Designing a minibinder against SdhE

The target is the FAD assembly factor SdhE from Kangiella.

Target sequence: MTDEQLKKLHWASRRGMLELDVVLIPYLEEEACQFDDAKSAEYATFLEQDDPDLYAWIMGYETPKPEFEGFVIAIKEFINKKIK

Starting binder sequence: SAKKEIKAYYRRVQSDSKDTFLRRLKHLLKKGASDKKYKRVINYYKEYIKIVEDIVKDFLNDDDDDDDDDKLINAKKKIKEATLKFIKKLLFQ

In silico complex, binder last:
Amino acid sequence: MTDEQLKKLHWASRRGMLELDVVLIPYLEEEACQFDDAKSAEYATFLEQDDPDLYAWIMGYETPKPEFEGFVIAIKEFINKKIK
Amino acid sequence: SAKKEIKAYYRRVQSDSKDTFLRRLKHLLKKGASDKKYKRVINYYKEYIKIVEDIVKDFLNDDDDDDDDDKLINAKKKIKEATLKFIKKLLFQ
């Protein structure tokens, strides 16, 4: 992806909740920044979802929309391995 | 000032983490979790808050009263790392 696309995703990764910030910002910096153009566009759509939905999906309180399930699984795995 | 900023950041941490903690307890109640699981989550929250509190106290007690942006960035980084560890414990323990 371009530097402009990455900057937009980085801006979109900043949320109104600290718990989302500490997950989404490093996930972008370490993993999602490597997505091809198609997956980057899908990820941008994921980041357009509201904070309560993203939080509930990542914390396992609600089942994510099917189109975002892969991102939620990958983010949870990132959290599990990030701090060892 | 950096001291004002870290105090405001600490208040945000306290507010957001309390909501996360209480929502996690509510989730465990809905799932019929054991008392042992409740006590674990309570202990994770207490440990987390103590770590953040110590980071903030260390920053505020620094003899150097300047507005060192590098020191503030580092303190926030430590708090973010502690927050992620707390989230991991809630998710997987």
């Amino acid at each position: 992806m371009t530097d402009e696309q990455l900057k937009k995703l980085h801006w979109a990764s900043r949320r109104g909740m600290l718990e989302l910030d500490v997950v989404l910002i490093p996930y972008l910096e370490e993993e999602a920044c490597q997505f091809d153009d198609a997956k980057s566009a899908e990820y941008a759509t994921f980041l357009e979802q509201d904070d309560p939905d993203l939080y509930a999906w990542i914390m396992g309180y609600e089942t994510p929309k099917p189109e975002f399930e892969g991102f939620v699984i990958a983010i949870k795995e990132f959290i599990n391995k990030k701090i060892k | 000032s950096a001291k004002k900023e870290i105090k405001a950041y600490y208040r945000r941490v306290q507010s957001d983490s309390k909501d996360t903690f209480l929502r996690r307890l509510k989730h465990l109640l809905k799932k019929g979790a054991s008392d042992k699981k409740y006590k674990r989550v309570i202990n994770y929250y207490k440990e987390y808050i103590k770590i953040v509190e110590d980071i903030v106290k260390d920053f505020l007690n620094d003899d150097d009263d300047d507005d060192d942006d590098d020191k503030l960035i580092n303190a926030k980084k430590k708090i973010k790392e502690a927050t992620l560890k707390f989230i991991k414990k809630l998710l997987f323990q």

Every structure and binding outcome here is a computed prediction, and none has been measured in an experiment.

The first variant changes the binder by Arg12Tyr, His27Trp and Thr83Asp, and its predicted affinity is far lower than that of the starting design. In helix 1, Arg12 forms a salt bridge with target Asp21, which the neutral tyrosine reduces to a hydrogen bond. Trp27 lies against target Tyr55, whereas histidine meets Tyr61. In helix 3, Asp83 loses threonine's contact with target Leu18 and puts a charge beside target Val22, probably a poor setting for it. With all these changes made together, no one mutation can be blamed.

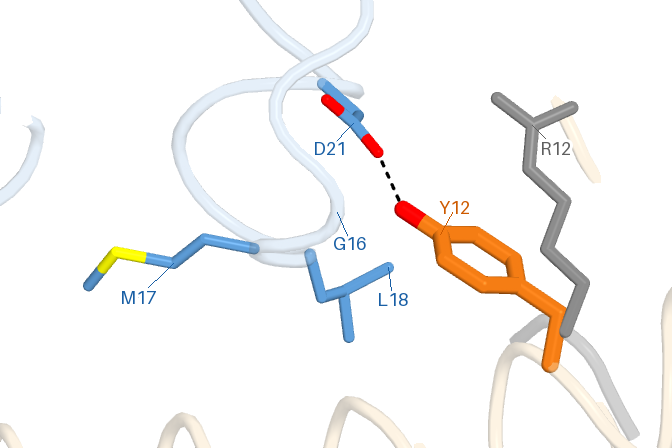
Arg12Tyr near target Gly16, Leu18 and Asp21, with the old binder laid onto the new pose, the old side chain in gray, the new one in orange and target residues in blue. Dashes in these pictures mark polar contacts in a single prediction; some don't hold up in repeat predictions, and the text doesn't count them.

Glu81Lys, Lys88Val and Phe92Trp, all in helix 3, are predicted to destabilize the complex greatly relative to the starting design. Lys88 hydrogen bonds to the backbone of target Asn80 and Ile83, which a valine side chain cannot do. Trp92 gains a hydrogen bond to target Asn80 but gives up phenylalanine's packing against Lys76 and Ile79. Position 81 hardly reaches the target, so the other mutations are the likelier causes.

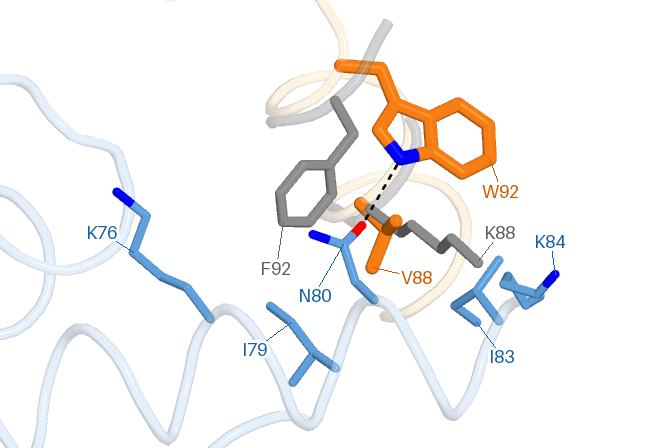
Lys88Val and Phe92Trp beside target Lys76, Ile79, Asn80 and Ile83.

With Asp16Ser, Thr20Ala and Arg23Met in helix 1, predicted affinity is higher. Asp16 sits close to target Glu19, another negative charge. Serine keeps the hydrogen bond to the target's Leu18 backbone and adds one to Glu19, plausibly turning repulsion into attraction. Ala20 still touches target Glu19, though without threonine's hydrogen bonds, and Met23 takes over arginine's place against target Tyr55 and Tyr61. This variant becomes the current lead, and all three mutations carry forward.

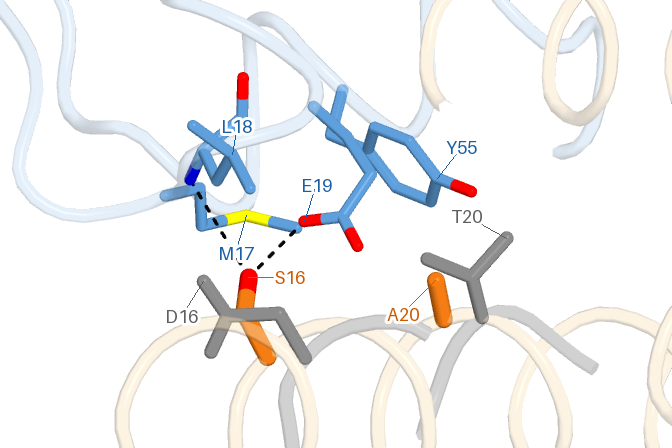
Asp16Ser and Thr20Ala with target Leu18, Glu19 and Tyr55.

Adding Arg24Lys, Glu81Lys and Ile87Val is predicted to stabilize the complex further. Lys24 rests against target Tyr61 as arginine does, and position 81 still only grazes target Ile83. Val87 keeps its contact with target Glu19 and, despite being smaller, also meets Met59. A closer fit there could explain the gain, although the mutations are not tested separately. All three are kept in what is now the current lead.

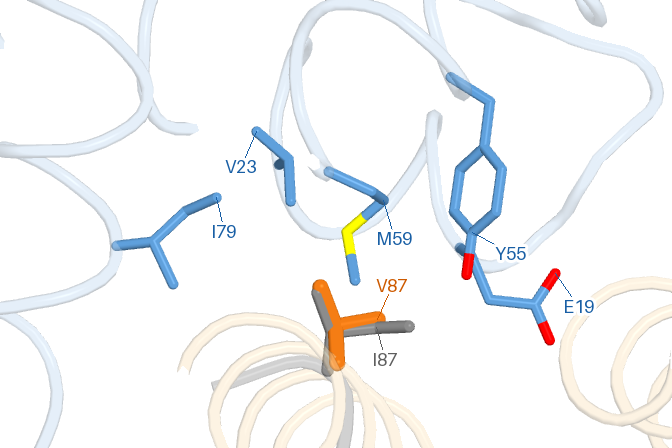
Ile87Val among target Glu19, Val23 and Met59.

Ser16Leu, His27Phe and Val87Trp give a far lower predicted affinity than the current lead. The complex cannot be modelled reliably, so only the old contacts offer clues. Leucine cannot make Ser16's side-chain hydrogen bonding, phenylalanine removes a polar ring beside target Tyr61, and tryptophan may be too bulky for the space at target Glu19 and Met59.

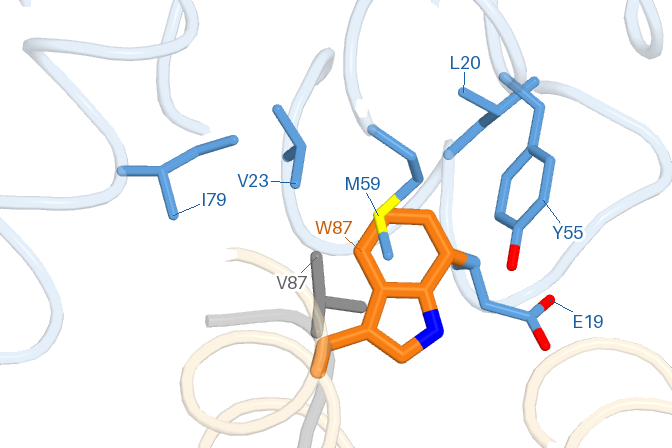
Val87Trp near target Glu19, Val23, Tyr55 and Met59.

The combination of Ala20Arg, Lys80Leu and Leu84Asn is predicted to destabilize the complex severely, and the binder's placement is uncertain. In the current lead, Ala20 faces target Glu19 and Tyr55, while Lys80 and Leu84 both lean on target Val22. Leu84 also reaches target Lys82 and Ile83. A short, polar asparagine may cover that patch poorly, but this remains a guess.

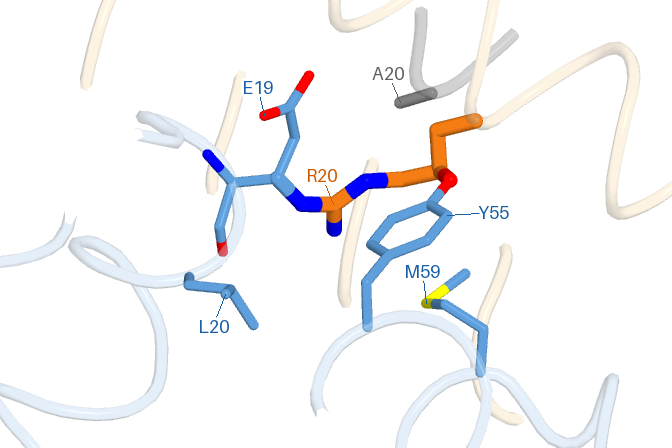
Ala20Arg beside target Glu19, Tyr55 and Met59.

Ala20Arg, this time with Lys80Met and Leu91Met, leaves predicted affinity about the same. Arg20 forms a salt bridge with target Glu19 and reaches Met17, but binder Arg12 and Ser16 lose hydrogen bonds to the target backbone, perhaps offsetting the gain. Met80 keeps the contact with target Val22, and Met91 adds target Ile58 to leucine's partners. Arginine can evidently fit at position 20, which casts suspicion on its companions in the previous variant. The current lead stays.

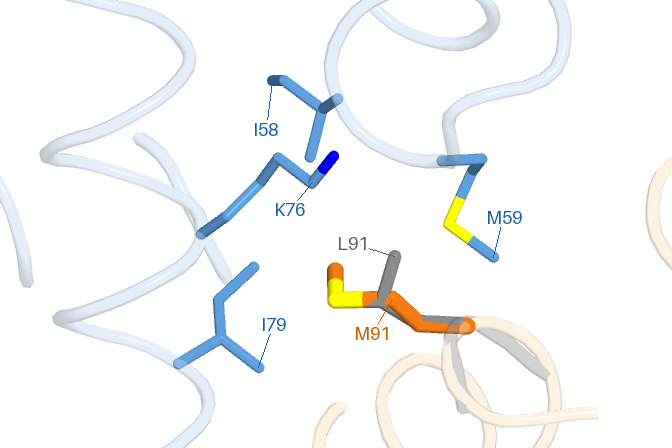
Leu91Met among target Ile58, Met59, Lys76 and Ile79.

Predicted affinity is much lower with Thr83Arg, Leu84Ala and Lys88Glu, and no dependable binding arrangement emerges. Arginine brings bulk and charge to where Thr83 nestles against target Leu18, Glu19 and Val22. Alanine removes most of the side chain at 84. Glutamate cannot donate hydrogen bonds as Lys88 does, and its charge should be unwelcome near the backbone carbonyls at the end of the target's last helix.

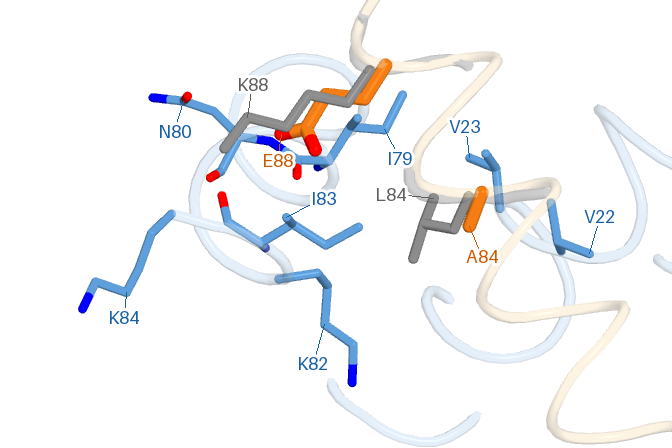
Lys88Glu and Leu84Ala near target Val22, Asn80, Lys82 and Ile83, with the variant laid onto the earlier design's pose.

Lys24Gln, Lys80Arg and Leu91Met are predicted to leave the stability of the complex essentially unchanged. Gln24 adds a hydrogen bond to target Tyr61, while binder Arg12 loses one to the target's Gly16 backbone. Arg80 still meets target Val22, and Met91 keeps leucine's contacts with target Met59, Lys76 and Ile79. These look like interchangeable side chains, and none is adopted.

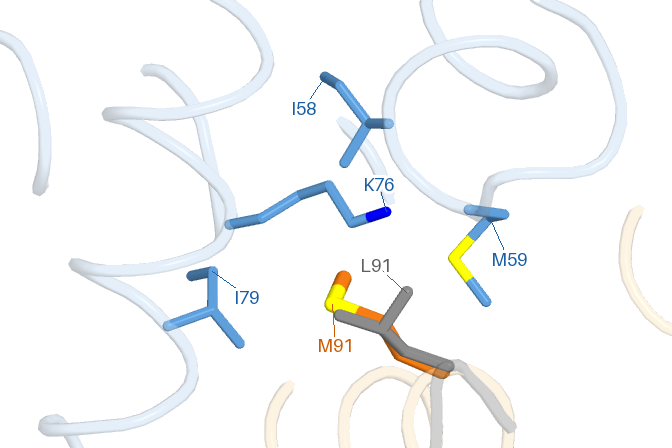
Leu91Met with target Met59, Lys76 and Ile79.

Lys24Met, His27Ile and Leu84Ile bring a steep drop in predicted affinity, with no trustworthy model of the complex. The first two replace polar neighbors of target Tyr61 with nonpolar ones. The third moves the side chain's branch closer to the backbone, which could spoil the fit against target Val22 and Ile83. Leucine and isoleucine are isomers, but their shapes differ.

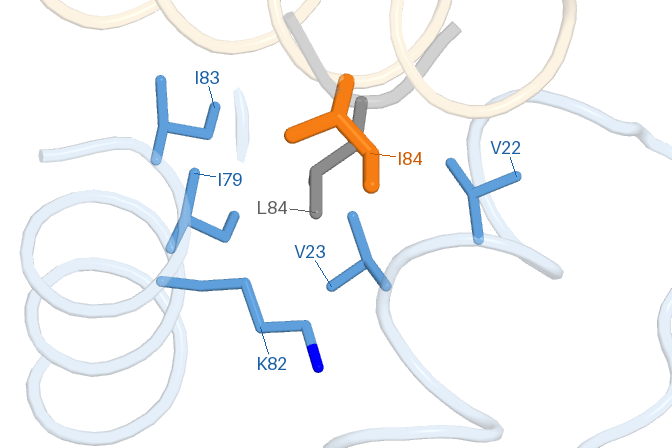
Leu84Ile near target Val22, Lys82 and Ile83.

For Arg12Lys, Lys80Arg and Lys81Glu, predicted affinity matches that of the current lead, which stays in place. Arg12 hydrogen bonds to the backbone of target Arg15 and Gly16, touches Leu18 and pairs with Asp21, yet Lys12 only brushes Gly16 and Asp21. Contacts at 80 and 81 are unchanged. The contacts do not explain why losing the arginine's network costs so little.

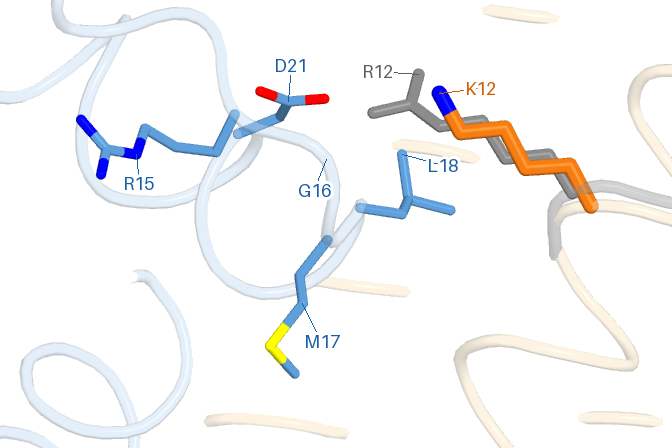
Arg12Lys beside target Arg15, Gly16, Leu18 and Asp21.

Lys88Val, Leu90Trp and Leu91Trp are predicted to destabilize the complex. Val88 again lacks lysine's bonds to the target backbone, and it touches only target Ile83. Trp90 makes little contact, and Trp91 meets the same target residues as leucine, so the extra bulk finds no new partners. Binder Met23 also shifts from target Tyr61 toward Pro52 and Ala56, suggesting that the binder sits somewhat differently.

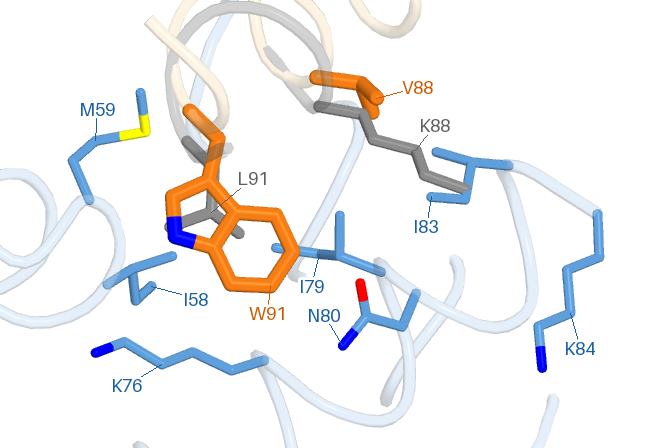
Leu91Trp and Lys88Val near target Met59, Lys76, Ile79, Asn80 and Ile83.

Predicted affinity is lower with Arg12Gln, Lys24Tyr and Val87Met. Gln12 scarcely reaches target Gly16, though the lysine result suggests that loss alone can be tolerated. Tyr24 remains against target Tyr61. Met87 trades target Met59 for Val23, and binder Ser16 loses its bond to the target's Leu18 backbone. The longer side chain at 87 may be disturbing the fit around target Glu19.

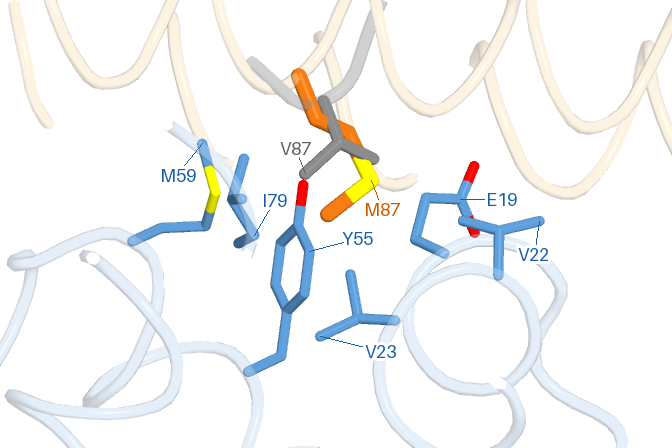
Val87Met among target Glu19, Val23 and Met59.

Ser16Asn, Lys81Ala and Val87Asp are predicted to destabilize the complex sharply, leaving the binding geometry unresolved. Aspartate would place a negative charge beside target Glu19 and the nonpolar Met59, an unfavorable pairing on both counts. Asparagine can hydrogen bond but may not reproduce serine's geometry at target Leu18 and Glu19. Position 81 has little contact to lose.

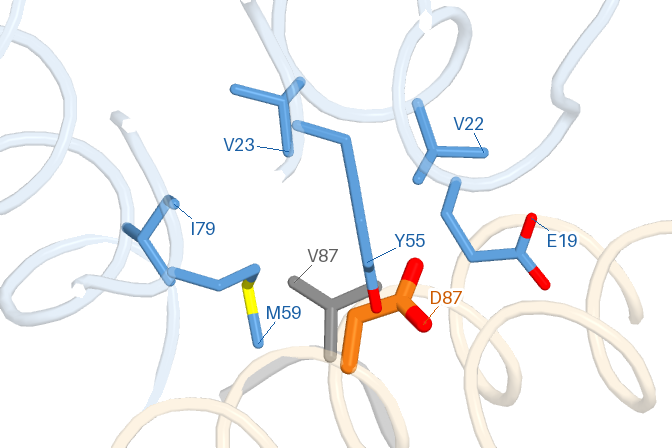
Val87Asp near target Glu19, Val23 and Met59, with the variant laid onto the earlier design's pose.

His27Ser, Lys30Tyr and Thr83Asp yield a much lower predicted affinity and no credible placement of the binder. Serine removes the ring that rests against target Tyr61, while Lys30 has no consistent target partner. Asp83 would put a negative charge among target Leu18, Val22 and Glu19. Positions 27 and 83 also change together in the first variant, so their effects cannot be separated.

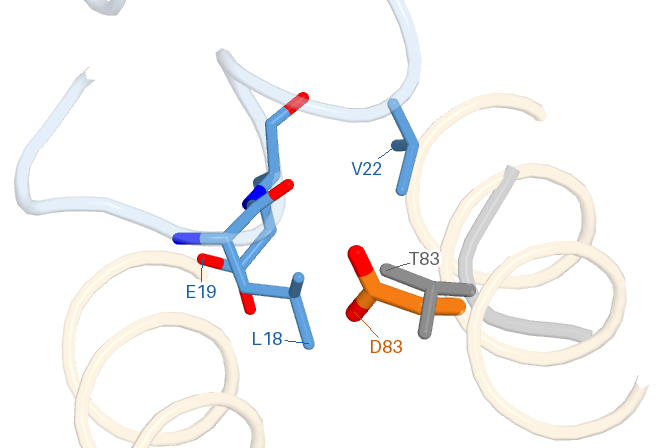
Thr83Asp beside target Leu18, Glu19 and Val22, with the variant laid onto the earlier design's pose.

With Ala20Leu, Lys81Arg and Phe92Met, the complex is predicted to be far less stable. Leu20 adds a contact with target Met17, but binder Ser16 loses its bond to the target's Leu18 backbone. Arg20 does the same at no net cost, with a salt bridge that leucine cannot offer target Glu19. Met92 largely loses phenylalanine's contact with target Asn80, which may also matter. Arg81 stays on the fringe.

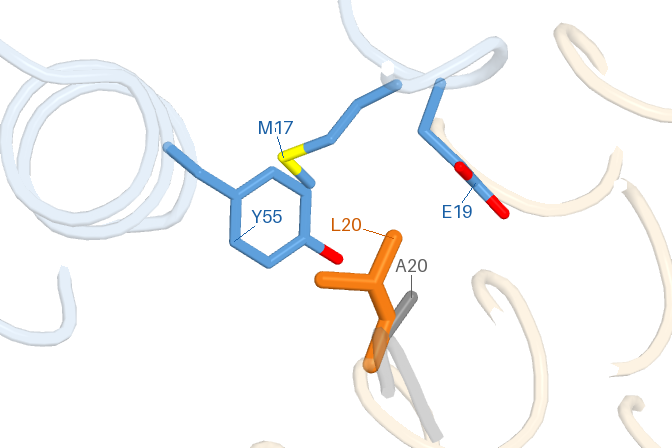
Ala20Leu with target Met17, Glu19 and Tyr55.

Arg12Phe, Lys81Glu and Leu84Gln produce no real change in predicted affinity, and they are not carried forward. Phe12 lies against target Gly16 and Leu18 without any salt bridge, and Glu81 makes no lasting contact. Gln84 keeps touching target Val22 and Ile83 and hydrogen bonds to the Val22 backbone. Position 84 can therefore accept a polar residue, perhaps provided it has enough reach.

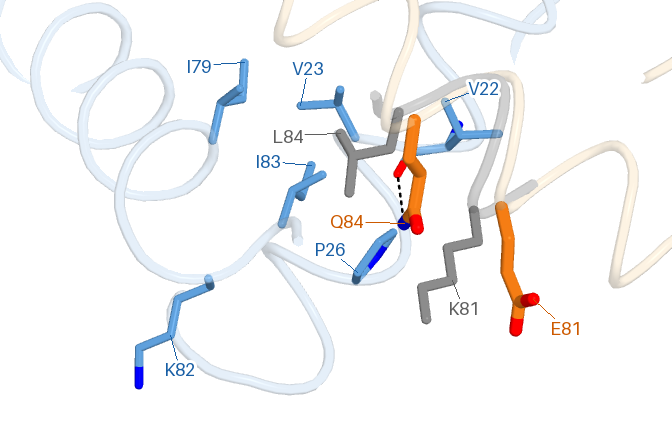
Leu84Gln and Lys81Glu near target Val22, Lys82 and Ile83.

Ala20Met, Tyr48Trp and Lys80Ala lower predicted affinity by a wide margin. Met20 has the same target partners as alanine, Glu19 and Tyr55, but the backbone of binder Ser17 no longer bonds to that glutamate. Ala80 nearly loses touch with target Val22. In helix 2, Trp48 gives up tyrosine's faint contact with target Leu18. Nonpolar bulk beside target Glu19 and a shortened side chain at 80 are both plausible costs.

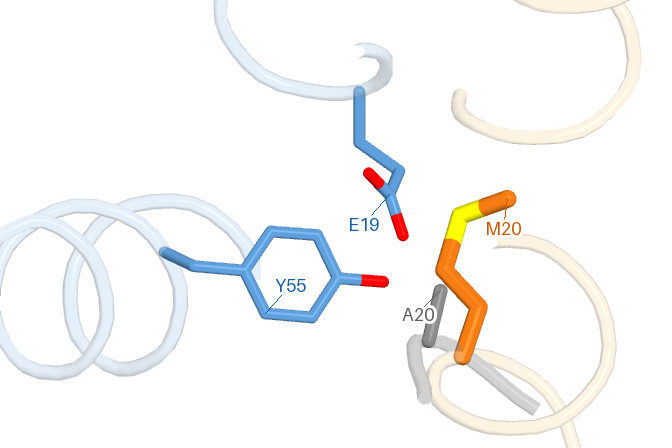
Ala20Met beside target Glu19 and Tyr55.

Tyr9Phe, Arg12Lys and Lys85Arg are predicted neither to stabilize nor to destabilize the complex appreciably. Phe9, in helix 1, makes firmer contact with target Leu18 than tyrosine does, while Lys12 only skims target Gly16. Arg85 keeps lysine's contact with target Ile83. Once more, arginine at 12 appears dispensable, and the current lead is retained.

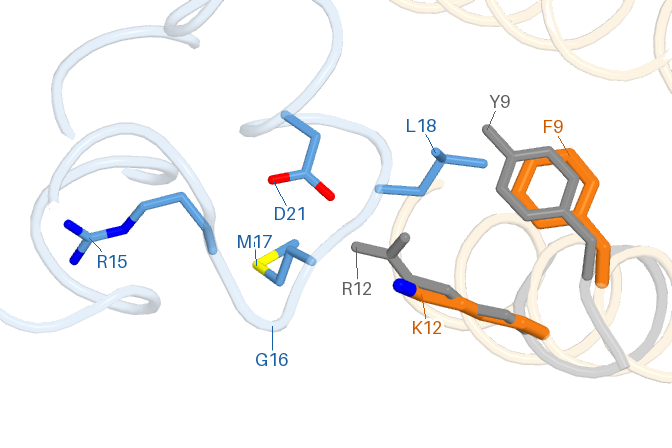
Arg12Lys and Tyr9Phe near target Gly16, Leu18 and Asp21.

The best design overall is the fourth variant, which carries Asp16Ser, Thr20Ala, Arg23Met, Arg24Lys, Glu81Lys and Ile87Val. Its predicted affinity is higher than that of the starting design, and its interface is modelled with confidence.

Final binder sequence: SAKKEIKAYYRRVQSSSKDAFLMKLKHLLKKGASDKKYKRVINYYKEYIKIVEDIVKDFLNDDDDDDDDDKLINAKKKIKKATLKFVKKLLFQ

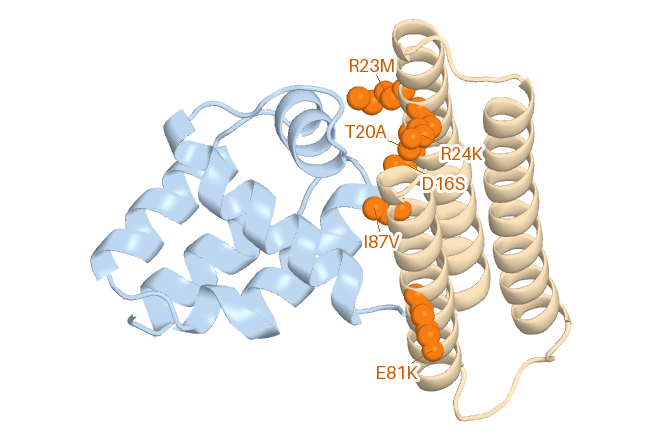
The whole final complex, with the target in pale blue, the binder in pale orange and side chains that differ from the start as orange spheres.

Because mutations come in groups, the preferences of individual positions are inferences. The predictions favor a binder whose helices 1 and 3 converge on target Leu18, Glu19 and Val22. Around that glutamate, they favor a small hydrogen-bonding serine at 16, alanine at 20, threonine at 83 and a compact, nonpolar valine at 87. Negative charges at 16, 83 and 87 are best avoided, as are bulky side chains at 87. At 20, arginine can be tolerated, whereas leucine and methionine appear only with large predicted losses.

Against target Tyr55 and Tyr61, the predictions favor methionine at binder position 23, lysine or glutamine at 24, and histidine at 27, where every replacement accompanies a large predicted loss. Against target Val22, they favor a long side chain at 80, such as lysine, arginine or methionine, and leucine or glutamine at 84. Toward the target's C-terminus, they favor lysine at 88 to bond with the backbone, leucine or methionine at 91 against target Met59 and Ile79, and phenylalanine at 92, with no benefit seen from tryptophan at 90, 91 or 92. Binder positions 12 and 81 are more forgiving: arginine, lysine or phenylalanine can serve at 12, and 81 accepts either charge.